A tryptophan on a helix, with leucines to one side and charged residues to the other, marks the site considered here on a 4'-phosphopantetheinyl transferase domain-containing protein from Frigoribacterium. Its partner is a three-helix minibinder of 66 residues. All structures and binding outcomes described here come from computation, and none has been measured.

Target sequence: MTSARVWLLDLDRDPDAGGPTAPEVGDEHERARAAAFADATDARRYLAAHRALRLLVSSCTGRDAASLVFDREPCRGCGGRHGRPVLRTADDLHVSLSRSGRWAAVALRTGAAVGVDVERARPAGALEHLRPDVSPEDVDVDVLRAWVRKEALLKSTGEGLTTAMSTIRLSRRPDGTRTDGRRGTVHDLESVADVVLAVAGDGLSRPVFTDASPDVLSVRP

Starting binder sequence: MSKEEAKRAYMYFMYLLALWENRLNRQRREGTASPEEVANTEYAFELLRDRLAEVDVEEWLRGFAR

Co-folded model of the target and the binder:
């Protein structure tokens, strides 16, 4: 059983992050991906999130942030997306990054895979039309919360699109965590920000959570 | 899971994405849906699109060939 560290970051709080005056820590692929966004705000947020990931990994490993190598999964045809980084290192450090609007969540875990998902909150019931594909088994849970829990879990296993969320049944444990009995443990994380946030992994104990709202974590070196 | 099963899951997900895109386009064209209904359909489409964006499908499918 291992723990993870999770940060929630306000990408709009640090005006230097991802902007022209920010220290150059990103790689060519990150800059090219940012340039593909039509909206300058989305481009800045993308760069800020990846800069934060690099600085957090640098802090945890002692490696230079600019020298870190991440594999990328380029996605053809859609702006406004954030790639899923996979860290190439011998440190057995697993990472997960999720972005929704101004918010980013980063999870770091040594020794086992981790998945994190964050979404801006929506009015209750806004996503009910998706229920058949997300949470037909539990009508008492809001669809967005079910989505976030299951997405974090599927990110942690690397299953991608092979598993339909509607086939996952999460049961609540006495300690408030959730599991489907075989993939791992899901922790809901509560924030003062208006978000839905979860982290998941096999054998994952309670994470150390740094909630950067209302005091946004600056990831300056 | 086999490579063929993975392809079917991908095709089903693409079907969902197209279904929600078509629903959004119909709402905008016909003008009978409320602004709230349009926004809710957009949220659903965004969630599905963003999940697809996190996967390089060809690399992902290649992993099952091992």
């Amino acid at each position: 059983m291992t723990s993870a560290r999770v940060w929630l970051l306000d990408l709009d709080r640090d005006p230097d992050a991802g902007g022209p005056t920010a220290p150059e820590v990103g790689d060519e692929h990150e800059r090219a991906r940012a340039a593909a966004f039509a909206d300058a705000t989305d481009a800045r947020r993308y760069l800020a999130a990846h800069r934060a990931l690099r600085l957090l990994v640098s802090s945890c490993t002692g490696r230079d942030a600019a020298s870190l190598v991440f594999d990328r999964e380029p996605c053809r045809g859609c702006g406004g997306r954030h790639g899923r980084p996979v860290l190439r290192t011998a440190d057995d450090l697993h990472v997960s990054l999720s972005r929704s609007g101004r918010w980013a969540a980063v999870a770091l875990r040594t020794g086992a895979a981790v998945g994190v998902d964050v979404e801006r909150a929506r009015p209750a019931g806004a996503l009910e039309h998706l229920r058949p594909d997300v949470s037909p088994e539990d009508v008492d849970v809001d669809v967005l919360r079910a989505w976030v829990r299951k997405e974090a879990l599927l990110k942690s296993t690397g299953e991608g699109l092979t598993t339909a969320m509607s086939t996952i049944r999460l049961s609540r444990r006495p300690d408030g965590t959730r599991t489907d009995g075989r993939r791992g443990t899901v922790h809901d994380l509560e924030s003062v920000a208006d978000v839905v946030l979860a982290v998941a992994g096999d054998g994952l104990s309670r994470p150390v959570f740094t909630d950067a709202s209302p005091d946004v974590l600056s990831v300056r070196p | 899971m086999s490579k063929e099963e993975a392809k079917r899951a991908y095709m089903y997900f693409m079907y969902l994405l197209a279904l929600w895109e078509n629903r959004l386009n119909r709402q905008r064209r016909e003008g009978t849906a409320s602004p709230e209904e349009v926004a809710n359909t957009e949220y659903a489409f965004e969630l599905l699109r963003d999940r697809l964006a996190e996967v390089d499908v060809e690399e992902w499918l290649r992993g099952f060939a091992r």

The tryptophan is the target's Trp147, and the binder's second helix initially meets it with Leu47, Leu48 and Arg51. The first helix reaches from the target's loop at Leu161 and Thr162 to its helical residues His129, Leu130 and Asp133, while the third rests on that same loop. Each design below carries one binder substitution and is compared with the reference, the best design up to that point.

The design with p.Leu16Phe, in the first helix, scores below the starting binder. Leu16 rests against the target's Asp133, whereas phenylalanine finds no lasting partner. The binder shifts, and the hydrogen bond from its Tyr12 to Asp133 disappears too, suggesting that the larger, flatter side chain fits this edge of the site poorly.

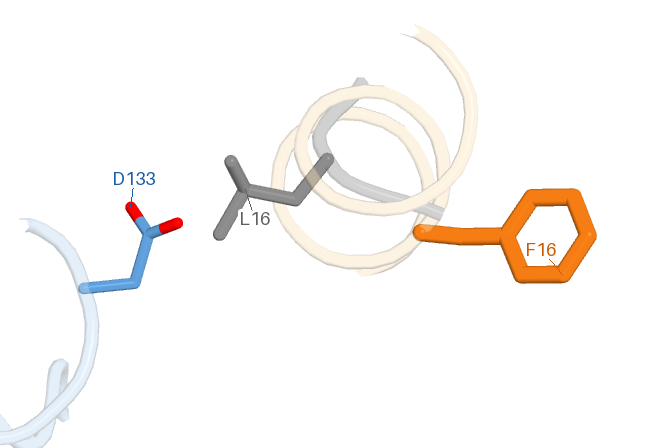
The site of p.Leu16Phe beside target Asp133, with the old side chain in gray, the new one in orange and the target in blue. Dashes in these pictures mark polar contacts in a single prediction; the discussion ignores those that don't recur across predictions.

In the second helix, p.Leu47Lys is predicted to weaken binding greatly. Leucine lies among the target's Glu119, Leu127, Leu144 and Trp147; with lysine, the binder cannot be placed reliably. The likely cost is burying a charge in largely nonpolar surroundings, which the nearby glutamate apparently does not offset.

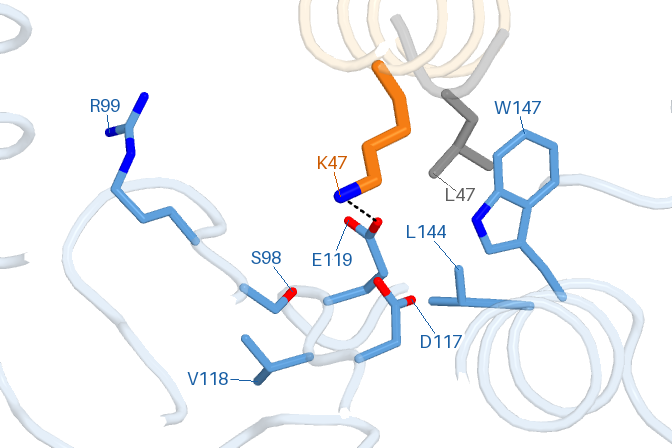
A view of p.Leu47Lys with target residues including Glu119, Leu144 and Trp147.

The first-helix substitution p.Arg23Asn is computed to be unfavorable. Arg23 only grazes the target's His129, and the shorter asparagine holds no steady contact. The binder moves and its Leu47 parts from target Leu127, but these small differences do not clearly explain the result.

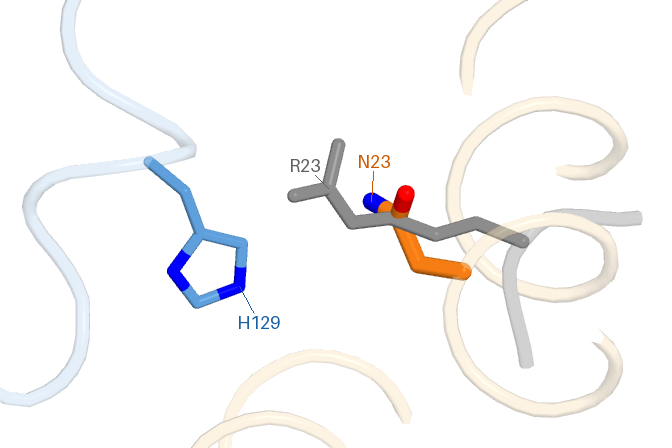
The p.Arg23Asn substitution near target His129.

With p.Trp60Met, in the third helix, the design scores far above the reference and replaces it. Tryptophan lies against the target's Leu161 and Thr162; methionine keeps Leu161 and reaches His82 as the binder settles into a different position. The binder's Ala6 now meets target Gly77, and its Glu59 meets target Arg81. A slimmer, more flexible side chain may be what lets the binder engage this additional loop.

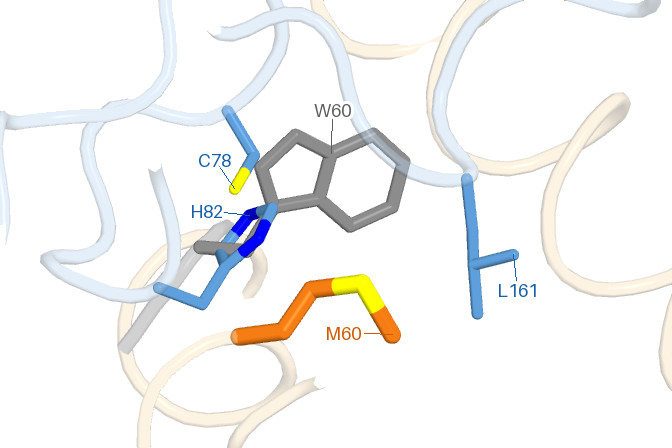
The p.Trp60Met substitution with target Cys78, His82 and Leu161, the old binder superimposed on the new pose.

On this Met60 background, p.Leu47His is predicted to be strongly deleterious. Leucine's packing around the target's Leu144 and Trp147 gives way to a complex too uncertain for its contacts to be read. A rigid, polar ring is presumably a poor match for a space that accommodates a branched hydrocarbon.

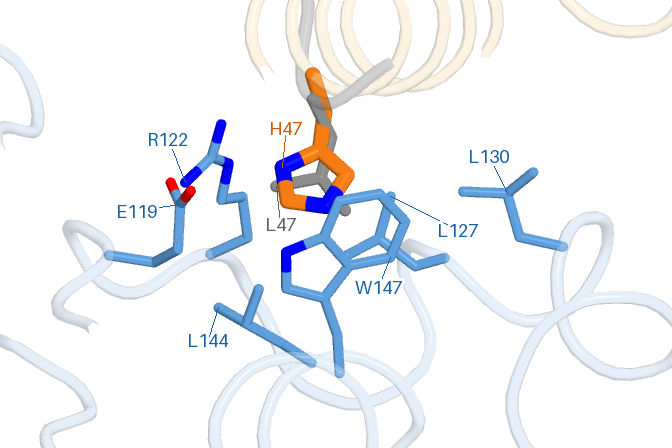
The p.Leu47His variant overlaid on the earlier design's pose, among target Glu119, Leu127, Leu144 and Trp147.

Removing a hydroxyl from the first helix through p.Tyr10Phe is predicted to strengthen binding. Both rings lie against the target's Leu161, and the only added contact is between the binder's Met1 and target Thr163. A wholly nonpolar ring may suit the leucine better, since a hydroxyl is costly to take out of water unless it finds a partner. Phe10 joins Met60 in the reference.

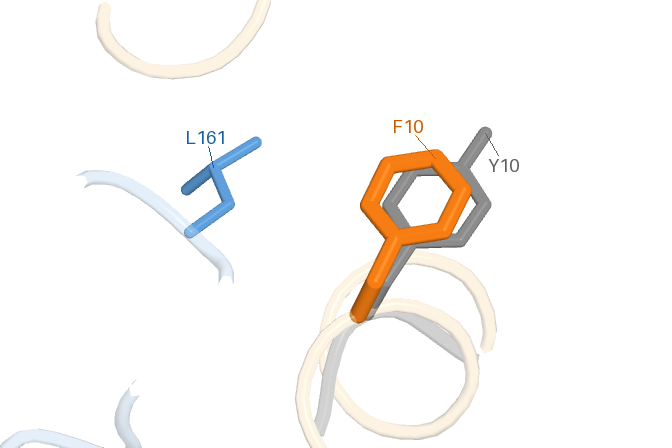
The two rings of p.Tyr10Phe next to target Leu161.

The design carrying p.Met60Arg scores about level with the reference. Methionine, which at this stage rests on the target's His82, gives way to an arginine that forms salt bridges with Asp27 and Asp71, hydrogen-bonds to His29 and touches Phe70. In moving, however, the binder leaves target Gly77, Cys78 and Arg81. One set of contacts seems to be traded for another of similar worth, and Met60 stays.

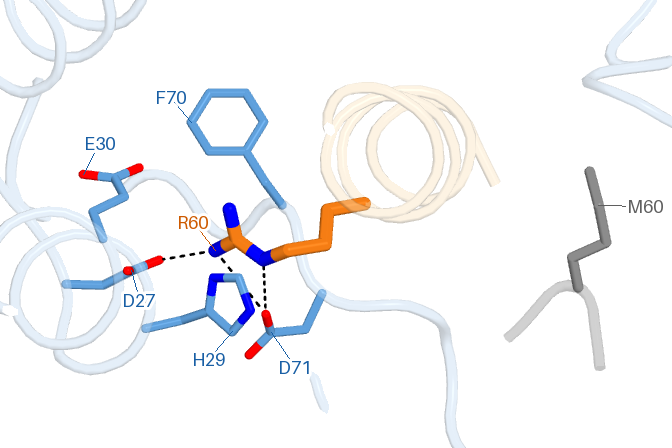
The p.Met60Arg substitution with target Asp27, His29, Phe70 and Asp71, the old binder superimposed on the new pose.

A large loss of affinity is predicted for p.Leu47Phe. The ring retains leucine's partners and adds the target's Arg122 and Leu130. Further along the helix, though, the binder's Glu54 loses its salt bridge to target Lys155 and withdraws from the like-charged Asp117 and Glu151. The bulkier residue may keep the helix from seating properly. Taken with lysine and histidine, it suggests that this position selects for shape as well as nonpolar character.

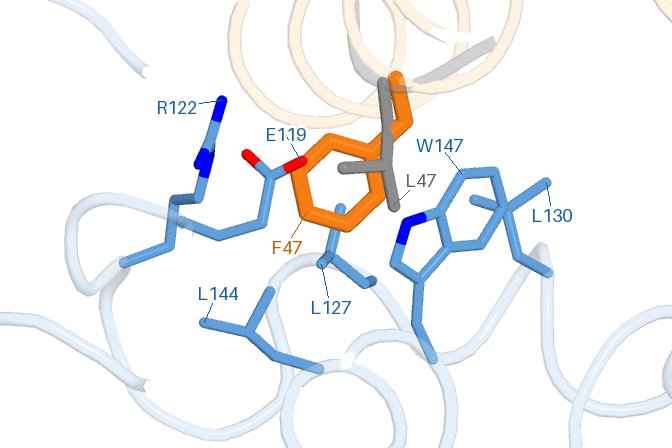
The p.Leu47Phe substitution amid target Glu119, Arg122, Leu127, Leu130, Leu144 and Trp147.

One turn along the second helix, p.Arg51Lys is predicted to be neutral. Like arginine, lysine lies against the target's Trp147 and Leu161 and forms a salt bridge with Glu151. It lacks arginine's hydrogen bond to the backbone of target Gly160, which therefore appears dispensable. The reference keeps Arg51.

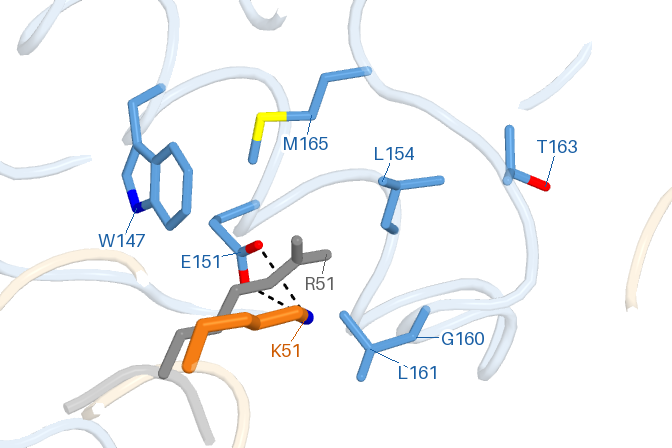
A close view of p.Arg51Lys with target Trp147, Glu151, Gly160 and Leu161.

In the loop between the second and third helices, p.Asp56Asn leaves predicted binding essentially unchanged. Either residue only brushes the target's His82, so the negative charge probably has little part in recognition. The substitution is not carried forward.

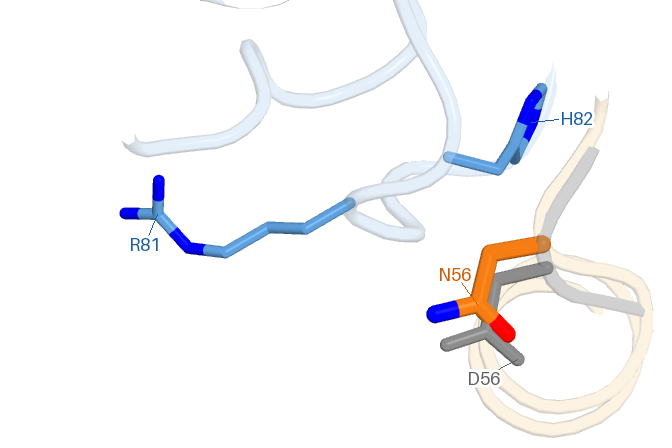
The p.Asp56Asn substitution beside target Arg81 and His82.

The substitution p.Glu5Gly, early in the first helix, is computed to be neither favorable nor unfavorable. Contact with the target's Thr162 is marginal before and after. Glycine generally destabilizes helices, but no net penalty shows this close to the end of the chain. Glu5 remains.

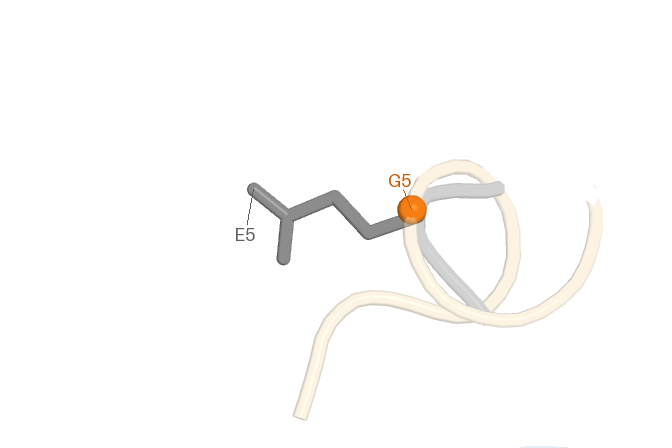
The site of p.Glu5Gly, with no target residue near enough to draw.

At the amino terminus, p.Met1Tyr scores much the same as the reference. Methionine touches the target's Thr162 and Thr163, while tyrosine turns to Arg76. Lying outside the helix, this residue can plausibly exchange one surface contact for another at little cost, and Met1 is retained.

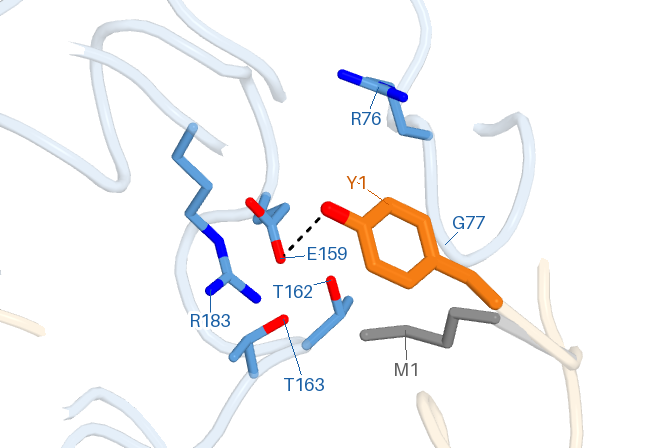
The p.Met1Tyr substitution with target residues including Arg76, Thr162 and Thr163.

The design with p.Arg51Trp scores far below the reference. Tryptophan still meets the target's Trp147, Glu151 and Leu161, but offers Glu151 a hydrogen bond in place of a salt bridge. The binder's Phe13 also loses target Leu161, and its Asp50 comes close to the similarly charged target Glu119. Since lysine is tolerated here, the position probably needs a positive charge on a flexible chain, although lost charge and added bulk cannot be separated.

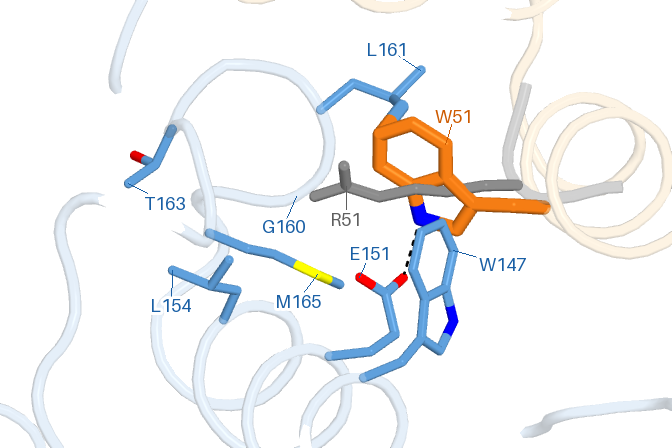
A close view of p.Arg51Trp with target Trp147, Glu151, Gly160 and Leu161.

No appreciable change in binding is predicted for p.Tyr43Glu, in the second helix. Tyrosine spreads across the target's Arg122, Pro123 and Ala126; glutamate stays against Arg122 and forms salt bridges with it and Arg120. The binder's Leu47 loses target Leu127, and its Arg51 loses the bond to target Gly160. Ion pairing appears roughly to balance what is given up, and the reference keeps Tyr43.

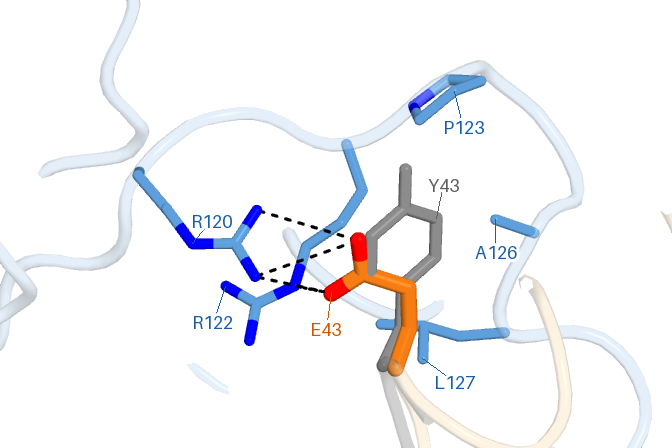
The p.Tyr43Glu substitution facing target Arg120, Arg122, Pro123 and Ala126.

Lengthening a first-helix side chain with p.Ala6Gln is predicted to be neutral. Glutamine touches the same target residues as alanine, Gly77 and Thr162, while the binder's Met1 loses its hold on Thr162 and Thr163. There seems to be room for the amide but no new partner for it, and Ala6 stays.

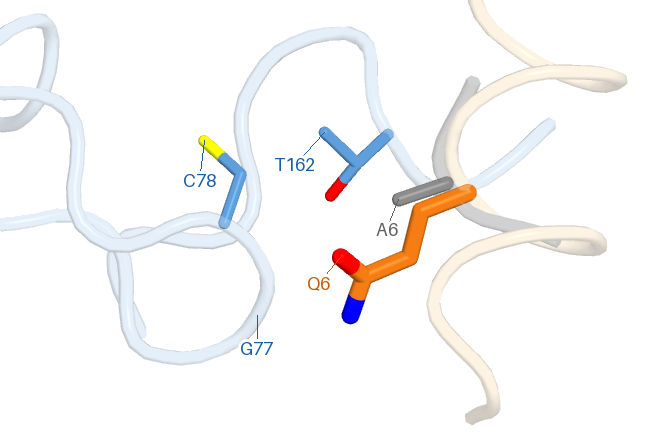
The p.Ala6Gln substitution with target Gly77, Cys78 and Thr162.

The loop substitution p.Val55Trp yields a design that scores on a par with the reference. Valine touches only the target's Leu161; tryptophan adds His82, Gly83 and Gly160, and a backbone hydrogen bond appears between the binder's Phe10 and target Leu161. The contacts do not explain why this broader footprint earns nothing. Val55 is kept.

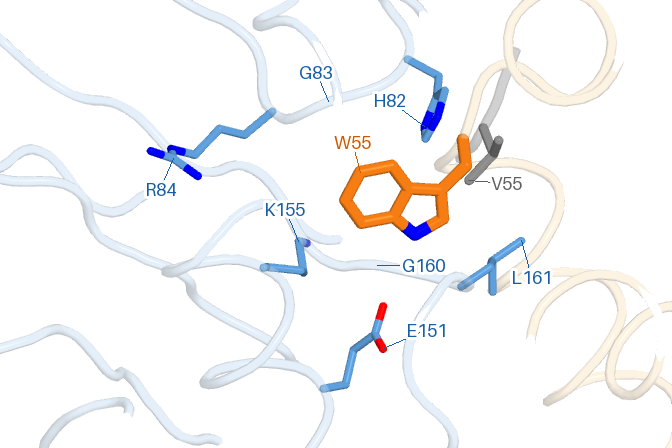
The p.Val55Trp substitution among target His82, Gly83, Gly160 and Leu161.

In the first helix, p.Leu17Val is predicted to be beneficial. Neither residue makes sustained contact with the target, so the effect is probably indirect. One turn away, the binder's Phe13 gains contact with target Trp147, and its Glu54 is no longer close to the negative charge of target Asp117. Either change may help, apparently outweighing Leu47's lost contact with target Leu127 and Arg51's lost bond to target Gly160. Val17 enters the reference.

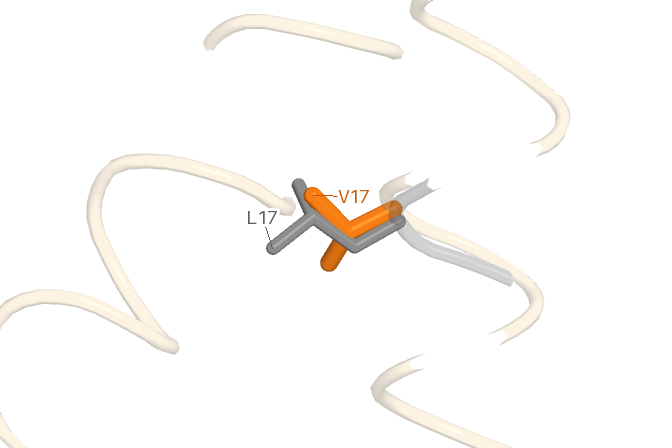
The site of p.Leu17Val, with no target residue within drawing range.

Adding a ring to the third helix with p.Gly63Phe makes little difference to computed binding. Glycine skims the target's Cys78 and Gly80, whereas phenylalanine lies against both and against Gly79. The binder's Ala6 meanwhile loses target Gly77, so a gain on one part of this loop may be cancelled on another. Gly63 remains.

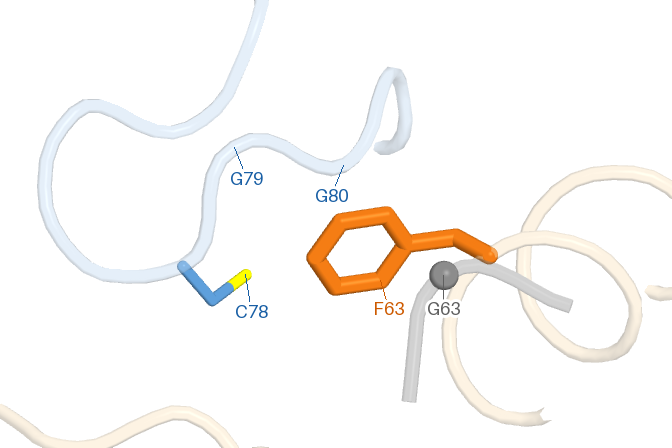
The p.Gly63Phe substitution alongside target Cys78, Gly79 and Gly80.

The best design overall is p.Tyr10Phe/p.Leu17Val/p.Trp60Met, which scores far above the starting binder and has a confidently predicted interface.

Its sequence is: MSKEEAKRAFMYFMYLVALWENRLNRQRREGTASPEEVANTEYAFELLRDRLAEVDVEEMLRGFAR

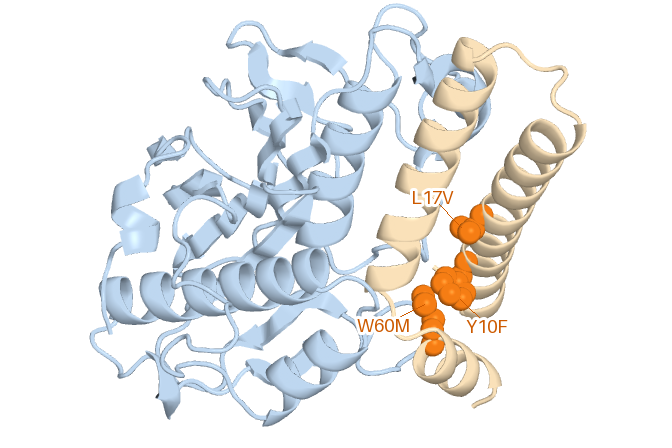
The whole final complex, with the target in pale blue, the binder in pale orange and the side chains of p.Tyr10Phe/p.Leu17Val/p.Trp60Met as orange spheres.

The predictions favor a binder centered on the target's Trp147. Binder position 47 prefers leucine, fitted against that ring and target Leu144; the charged, polar and larger aromatic replacements tried are all heavily penalized. Position 51 calls for a long, positively charged side chain, arginine or lysine, that can lie along Trp147 and pair with target Glu151, and tryptophan is to be avoided there.

Around this center, the models favor nonpolar rings against target Leu161, supplied by the binder's Phe10 and Phe13, and valine over leucine at position 17. At position 60 they prefer a flexible chain to tryptophan: methionine lies by target His82, and arginine does about as well in a different pose. Leucine is preferred to phenylalanine at position 16, beside target Asp133, and arginine to asparagine at position 23. Binder positions 1, 5, 6, 43, 55, 56 and 63 each tolerate the one alternative tried, and enlarging side chains at the periphery brings no predicted gain, even when they touch more of the target.